# Mutating a minibinder against a PPC domain

A lone histidine lies on a strand of this binding site, which spans strands, loops and a helix rich in glutamate. The target is a PPC domain-containing protein from Oscillospiraceae, possibly just one domain of it, and the binder has 63 residues. Every structure and outcome here is computed, and none comes from an experiment.

Target sequence: MYYRRNGDIISVRLSIGEDIVTSLLELGEKENIGFAQVNGIGAVSRATVGFYNLEKGEYMPKTFDEPMEIVSLLGNMTRKDGKPYLHLHASFSGEDCNVVGGHLTEAIIGVTAEIFVNIIDGEMNRRVHPVTGINIFEI

Starting binder: QFFKFDKEAQELLDKMVEAMRKGDAVATYIKYAKYLTKKLAETGDSVYSNLQVSLFINLQKIQ

Predicted starting complex, target first:
Amino acid sequence: MYYRRNGDIISVRLSIGEDIVTSLLELGEKENIGFAQVNGIGAVSRATVGFYNLEKGEYMPKTFDEPMEIVSLLGNMTRKDGKPYLHLHASFSGEDCNVVGGHLTEAIIGVTAEIFVNIIDGEMNRRVHPVTGINIFEI
Amino acid sequence: QFFKFDKEAQELLDKMVEAMRKGDAVATYIKYAKYLTKKLAETGDSVYSNLQVSLFINLQKIQ
């Protein structure tokens, strides 16, 4: 992972075989990021996305083991109990021109990824929603 | 658990999850996820990707 900071923006380049989720968590730890917006594009060789089934109270992942374009990567960096909390959604396009997407749990770079981490002043804490148990912004 | 693992892979996951619960969960996740990503690149075995996904899902449950 290569990155540099210009003012409040960190530009990130990921190389073949690196994982977006792990790399951005590592960046959040190394740079002590308490609040940031994330966006990016690139290409993967493998990705896992899913959705939260609220009725079952469980996350339902699906893995795509094929070359895909990263059509969108969106999310944020926050804190939970003083530790990095990463929340990412992404969409991907394969050879068939279909788009798949959801909550991102893994994205293995197949060519490159170009990611901006836009640091927001201060910090954002997470709290557990009393009904759903989901980690939400503490506003 | 979404993925079904053989005995060795399940024992590895259980040890990694226990280590996250007993220590700094985020730092422990990063350490193991980097190892699993390296093993995926070296072997091409999808078990390492499935282990990494399961580990991150468990991190989010701990957090």

Each variant mutates the running best, which begins as the starting binder.

## Tyr29Lys + Gln52Asp

Binder Tyr29 packs against target Thr22 and Leu25 and hydrogen-bonds to Thr22, while Gln52 hydrogen-bonds to target Asp19. Is Tyr29Lys + Gln52Asp bad news for binding?

Prediction: Yes, binding suffers. Lys29 keeps the hydrogen bond but loses the packing, and Asp52 puts negative charge near target Asp19 and Glu106. Either could explain the loss.

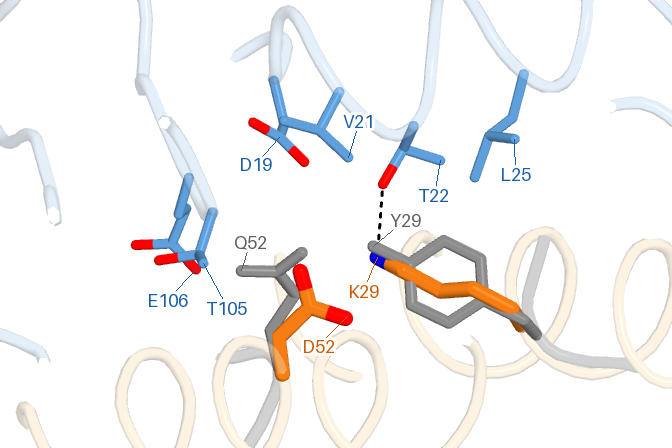
Tyr29Lys + Gln52Asp near target Asp19, Thr22 and Glu106, with old side chains gray, new ones orange and target residues blue. Only one of the repeated predictions is pictured each time, with dashes for its possible hydrogen bonds; a bond that most other predictions lack is treated as absent in the text.

## Phe2Ile + Val53Leu + Phe56Leu

Binder Phe2 rests on target Pro61, Val53 on Thr48 and Glu106, and Phe56 on Val21, Leu25 and Thr105. Is binding weaker or stronger with all three replaced?

Prediction: Much weaker. No reliable bound arrangement emerges. All three stay hydrophobic, which suggests that shape matters.

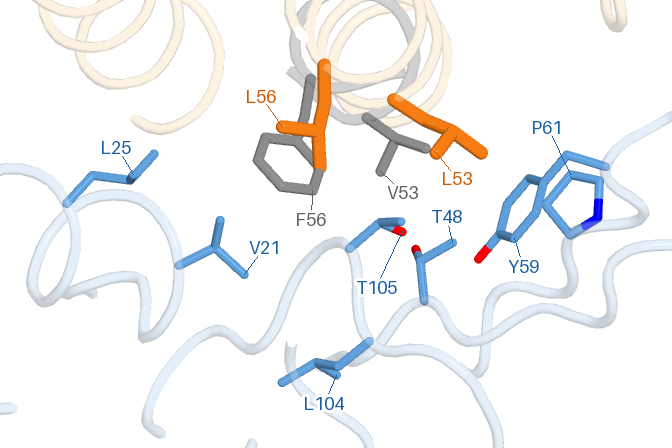
Phe56Leu and Val53Leu with target Val21, Leu25, Thr48 and Thr105.

## Phe2Tyr

This mutation adds a hydroxyl to the binder ring lying against target Pro61. Should it count as a gain-of-binding variant?

Prediction: No, the effect is neutral. Tyr2 makes the same contact, and the running best keeps phenylalanine.

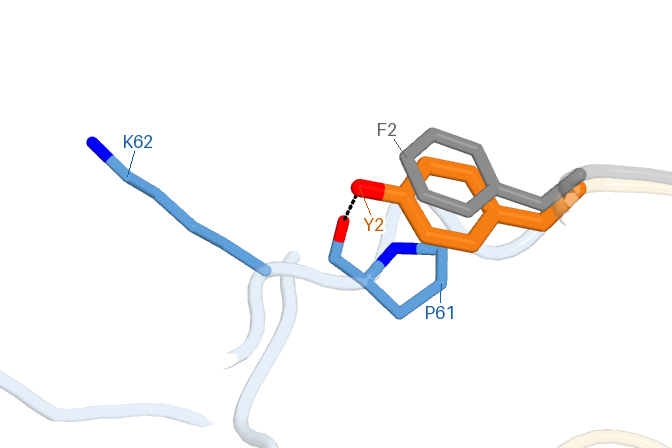
Phe2Tyr beside target Pro61 and Lys62.

## Val53Ile

Val53, on binder helix 3, meets target Thr48 and Glu106. Does isoleucine spell trouble?

Prediction: Yes, binding drops. Ile53 touches the same residues, so the contacts do not explain the loss, though the extra carbon may fit poorly.

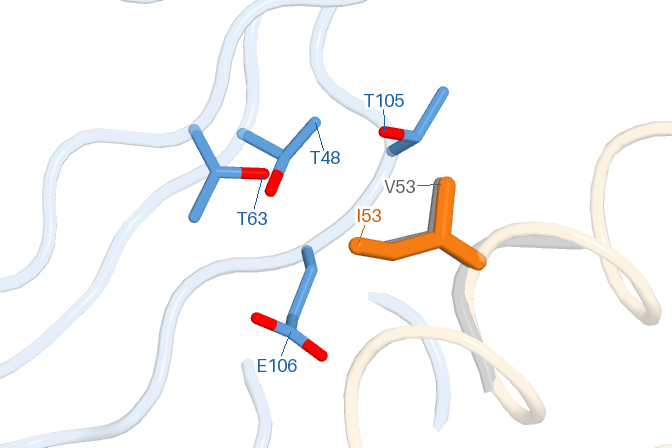
Val53Ile with target Thr48 and Glu106.

## Phe3Leu + Asp24Arg + Ser49Thr

Binder Phe3 grazes target Thr63, Asp24 forms a salt bridge with target Lys83, and Ser49 hydrogen-bonds to target Arg46 and Glu106. Does this variant bind more weakly or more strongly?

Prediction: Far more weakly, and the binder cannot be placed with confidence. Arg24 might repel Lys83, and branched threonine might suit the helix less well, but neither effect is isolated.

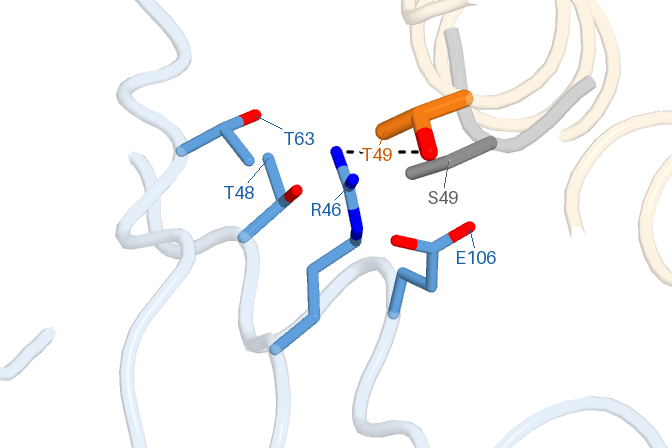
Ser49Thr near target Arg46 and Glu106.

## Thr37Gly + Ile57Val

Binder Thr37 lightly contacts target Gly17, Asp19 and Ile108, and Ile57 leans on target Tyr59. Does trimming both give a gain of binding?

Prediction: No, it loses binding. Val57 still reaches Tyr59, but Gly37 has no lasting contact. Glycine's flexibility may also loosen binder helix 2.

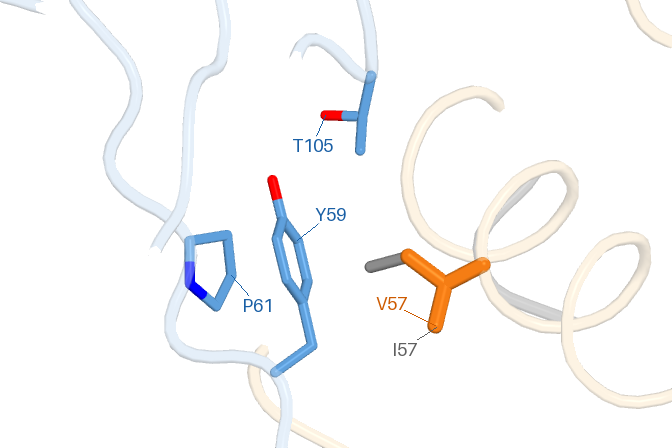
Ile57Val with target Tyr59, Pro61 and Thr105.

## Ser49Asp + Leu59Asp

Binder Ser49 links target Arg46 and Glu106, while Leu59 brushes target Leu25. Are two aspartates bad news?

Prediction: Yes, binding suffers badly, with no dependable model of the complex. Asp49 could be repelled by Glu106, and a charge at position 59 could disturb the binder's own packing.

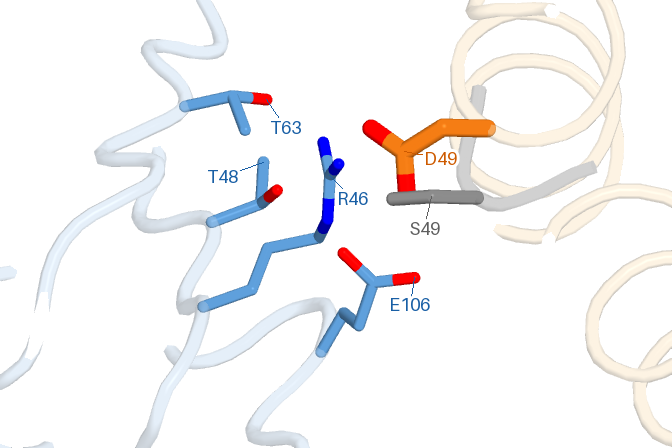
Ser49Asp near target Arg46 and Glu106.

## Phe2Met

Phe2 lies in a binder loop, against target Pro61. Weaker or stronger with methionine?

Prediction: Neither, so Phe2 stays. Met2 also rests on Pro61, suggesting that this contact does not require a ring.

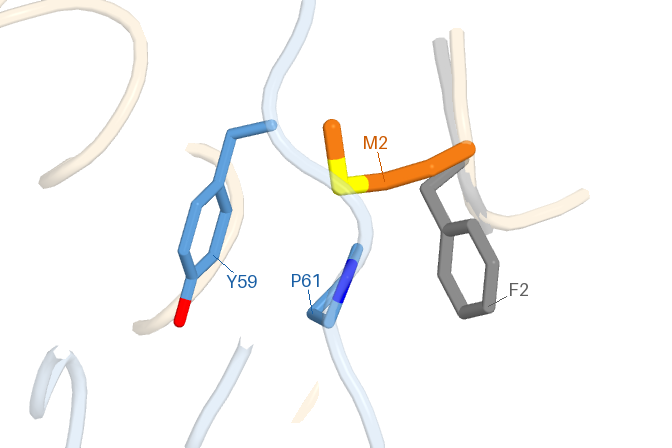
Phe2Met beside target Tyr59 and Pro61.

## Tyr29Leu + Phe56Gln

Binder Tyr29 covers target Thr22 and Leu25, and Phe56 covers target Val21, Leu25 and Thr105. Is this a gain-of-binding variant?

Prediction: No, it loses heavily. Leu29 only skims its partners. Gln56 loses Leu25 but hydrogen-bonds to target Asp19 and the Thr105 backbone, and binder Asn50 gains a bond to target Arg46. The new bonds apparently cannot repay the lost packing.

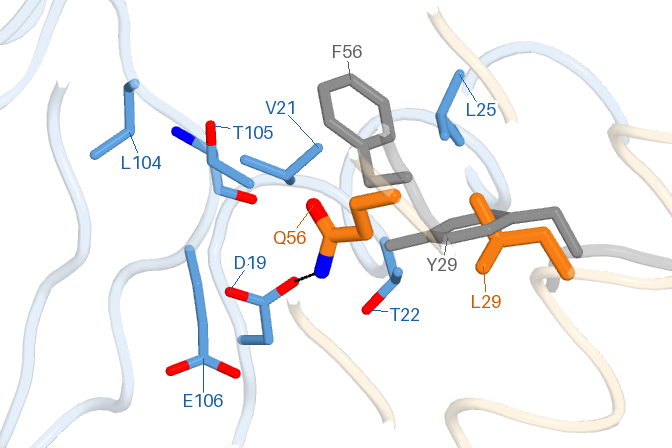
Tyr29Leu + Phe56Gln with target Asp19, Thr22, Leu25 and Thr105.

## Asp24Glu

Asp24, in a binder loop near target Glu29, both packs against target Lys83 and pairs with its charge. Is a longer acid bad news?

Prediction: Yes, binding falls sharply. Glu24 retains the salt bridge but not the packing. That seems a small change for so large a loss, so the loop itself may favor aspartate.

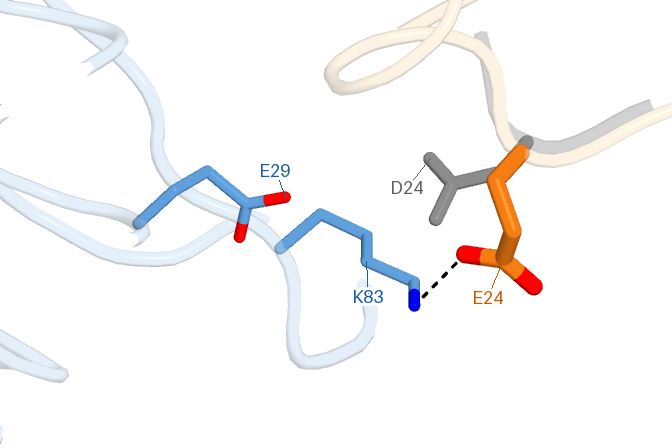
Asp24Glu with target Glu29 and Lys83.

## Phe56Arg

Phe56, on binder helix 3, contacts target Val21, Leu25 and Thr105. Weaker or stronger with arginine?

Prediction: Stronger, and this becomes the running best. Arg56 still lies against Val21 and Thr105 and adds a hydrogen bond to the backbone of target Leu86. Binder Gln52 and Val53 gain packing with target Asp19 and Thr105, respectively. Arginine's long stem probably replaces part of the ring's packing while its tip reaches a polar partner.

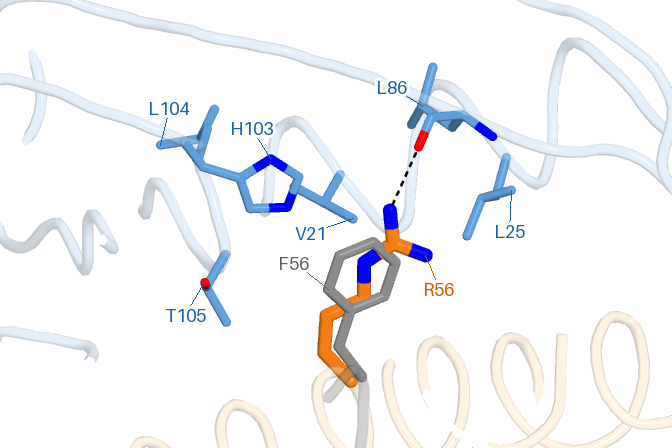
Phe56Arg with target Val21, Leu86 and Thr105.

## Phe2Tyr + Ala33Gly

Binder Phe2 sits on target Pro61, and Ala33 on target Thr22. Should this pair count as a gain of binding?

Prediction: Yes, and both mutations are carried forward. Tyr2 keeps Pro61 and hydrogen-bonds to the backbone of target Thr63, while Gly33 hardly reaches Thr22. Phe2Tyr alone was neutral earlier, so any benefit from it may depend on Gly33 or Arg56.

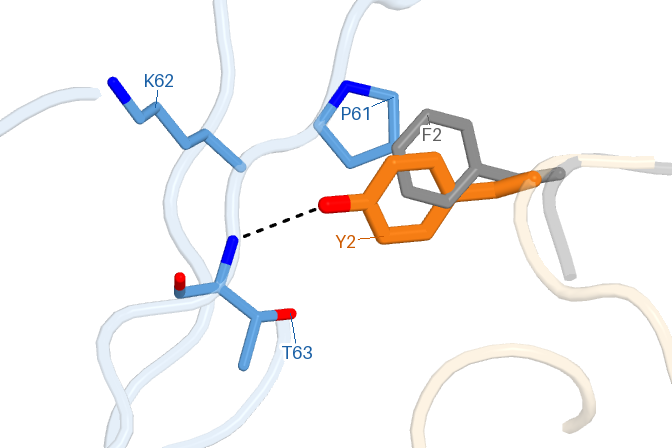
Phe2Tyr beside target Pro61, Lys62 and Thr63.

## Asp24Glu + Gly33Pro

Binder Asp24 pairs with target Lys83, and Gly33 grazes target Thr22. Does this variant hurt binding?

Prediction: Yes, severely, leaving no trustworthy bound structure. Asp24Glu was already costly alone, and proline, which lacks a backbone NH, probably disrupts helix 2.

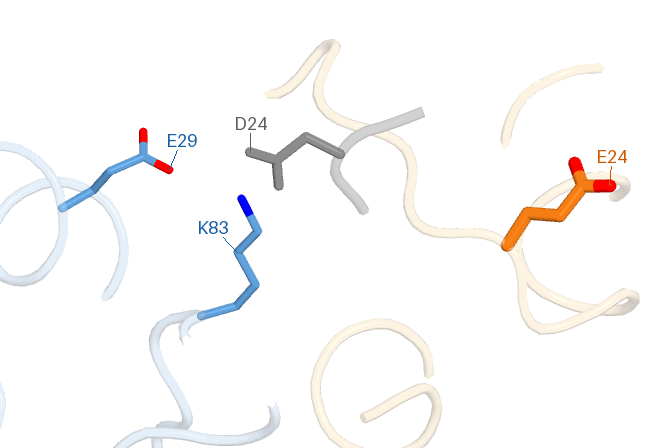
Asp24Glu laid onto the earlier design's pose, with target Glu29 and Lys83.

## Ala27Lys + Gln52Leu + Ile57Phe

Binder Ala27 scarcely meets target Glu29, Gln52 now hydrogen-bonds to target Asp19 and Thr22, and Ile57 rests on target Tyr59. Is the triple variant weaker or stronger?

Prediction: Stronger, and all three mutations join the running best. Lys27 packs against target Glu29, Leu52 against Asp19 and Glu106, and Phe57 against Pro61 and Thr105. Binder Tyr2 also settles onto target Thr63. Meanwhile, binder Tyr29 loses its bond to Thr22, and Lys34 nears the like-charged target Lys30. Broader packing plausibly outweighs these costs, though no single mutation can take the credit.

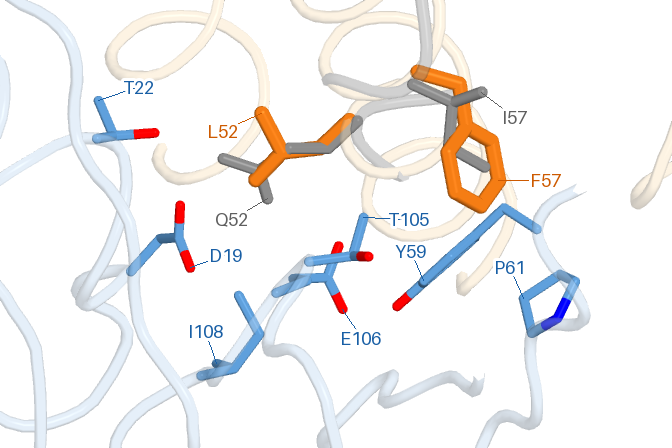
Gln52Leu and Ile57Phe with target Asp19, Pro61, Thr105 and Glu106.

## Tyr2Asn + Arg56Tyr

Binder Tyr2 spans target Pro61, Lys62 and Thr63, hydrogen-bonding to the last. Arg56 contacts target Val21, Thr105 and the Leu86 backbone. Does replacing both gain binding?

Prediction: No, binding declines. Tyr56 reproduces arginine's contacts, whereas Asn2 holds none steadily, making position 2 the likelier cause.

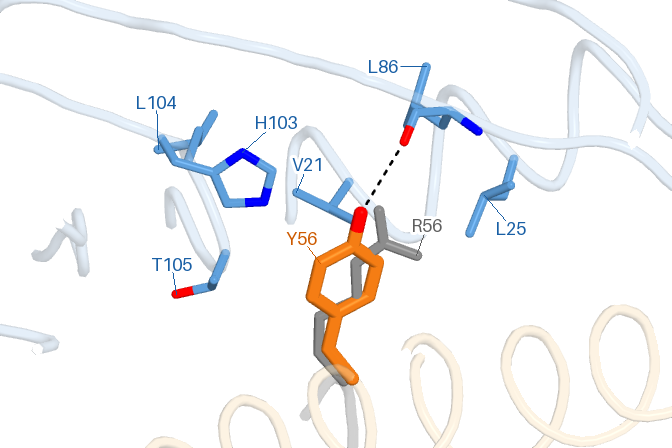
Arg56Tyr with target Val21, Leu86 and Thr105.

## Leu40His + Leu59Ile

Binder Leu40 leans on target Ile108, and Leu59 brushes target Leu25. Are these mutations bad news?

Prediction: No, they are neutral, and the running best is unchanged. His40 only grazes Ile108, Ile59 has no persistent contact, and binder Tyr29 loses packing with target Val21 and Thr22. The contacts do not explain why predicted binding holds.

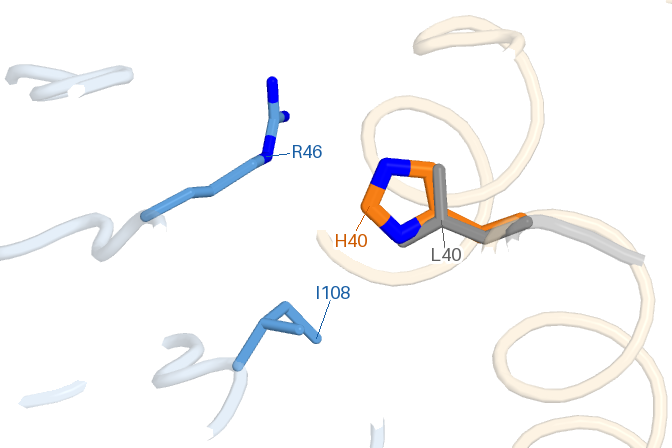
Leu40His near target Arg46 and Ile108.

## Gln63Lys

The binder's terminal Gln63 hydrogen-bonds through its backbone to target Lys80 and Asn135. It also bonds to the target's Pro84 backbone and lies against Tyr85. Weaker or stronger with lysine?

Prediction: Weaker. Lys63 merely skims target Asp81 and Lys83, and binder Gln60 loses its bond to target His103. Glutamine probably anchors this end of the binder.

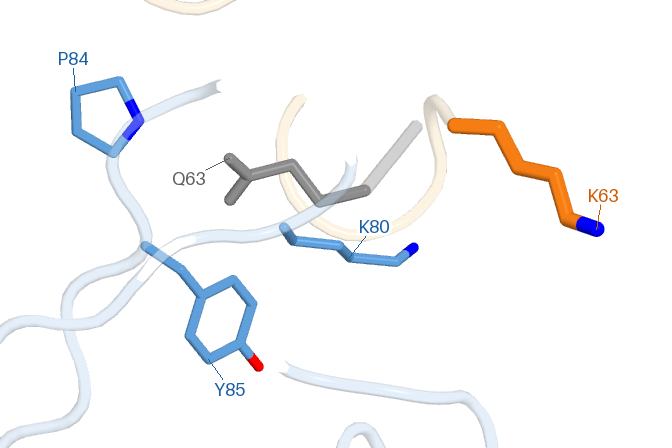
Gln63Lys with target Lys80, Pro84 and Tyr85.

## Phe2Tyr + Ala27Lys + Ala33Gly + Gln52Leu + Phe56Arg + Ile57Phe

The best design overall carries these six mutations. It is predicted to bind far better than the start, with a confidently modelled interface.

Final binder: QYFKFDKEAQELLDKMVEAMRKGDAVKTYIKYGKYLTKKLAETGDSVYSNLLVSLRFNLQKIQ

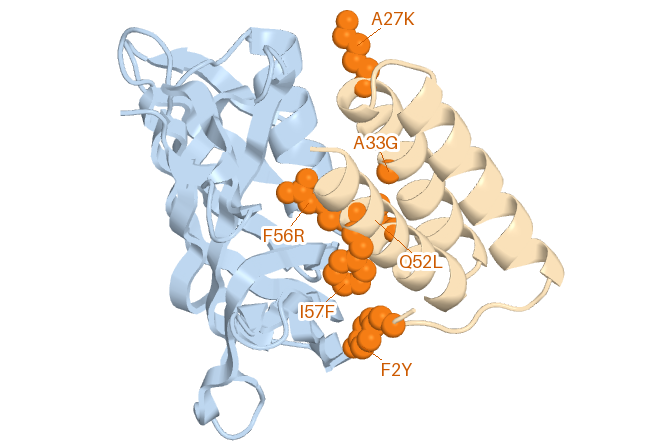
The final complex, with the target pale blue, the binder pale orange and the mutated side chains as orange spheres.

## What this target wants

Along binder helix 3, the predictions favor a residue at 56 that combines packing against target Val21 and Thr105 with a bond to the Leu86 backbone, as arginine does. They favor small Ser49 and Val53 near target Glu106, and Leu52 and Phe57 as a set with Lys27 on helix 2. Gln60 and Gln63 supply hydrogen bonds at the binder's end.

Against the target helix, the modelled interface uses binder Tyr29 and Ile30 for packing and Lys34 for a salt bridge to target Glu26. The binder's loops do best with a short acid at 24, facing target Lys83, and a bulky residue at 2, where tyrosine can also bond to target Thr63.

The predictions argue against lengthening Asp24 or Val53 and against lysine at 63. Less certainly, because these came with other mutations, they disfavor acids at 49, 52 and 59, proline at 33, glycine at 37, asparagine at 2 and loss of the ring at 29.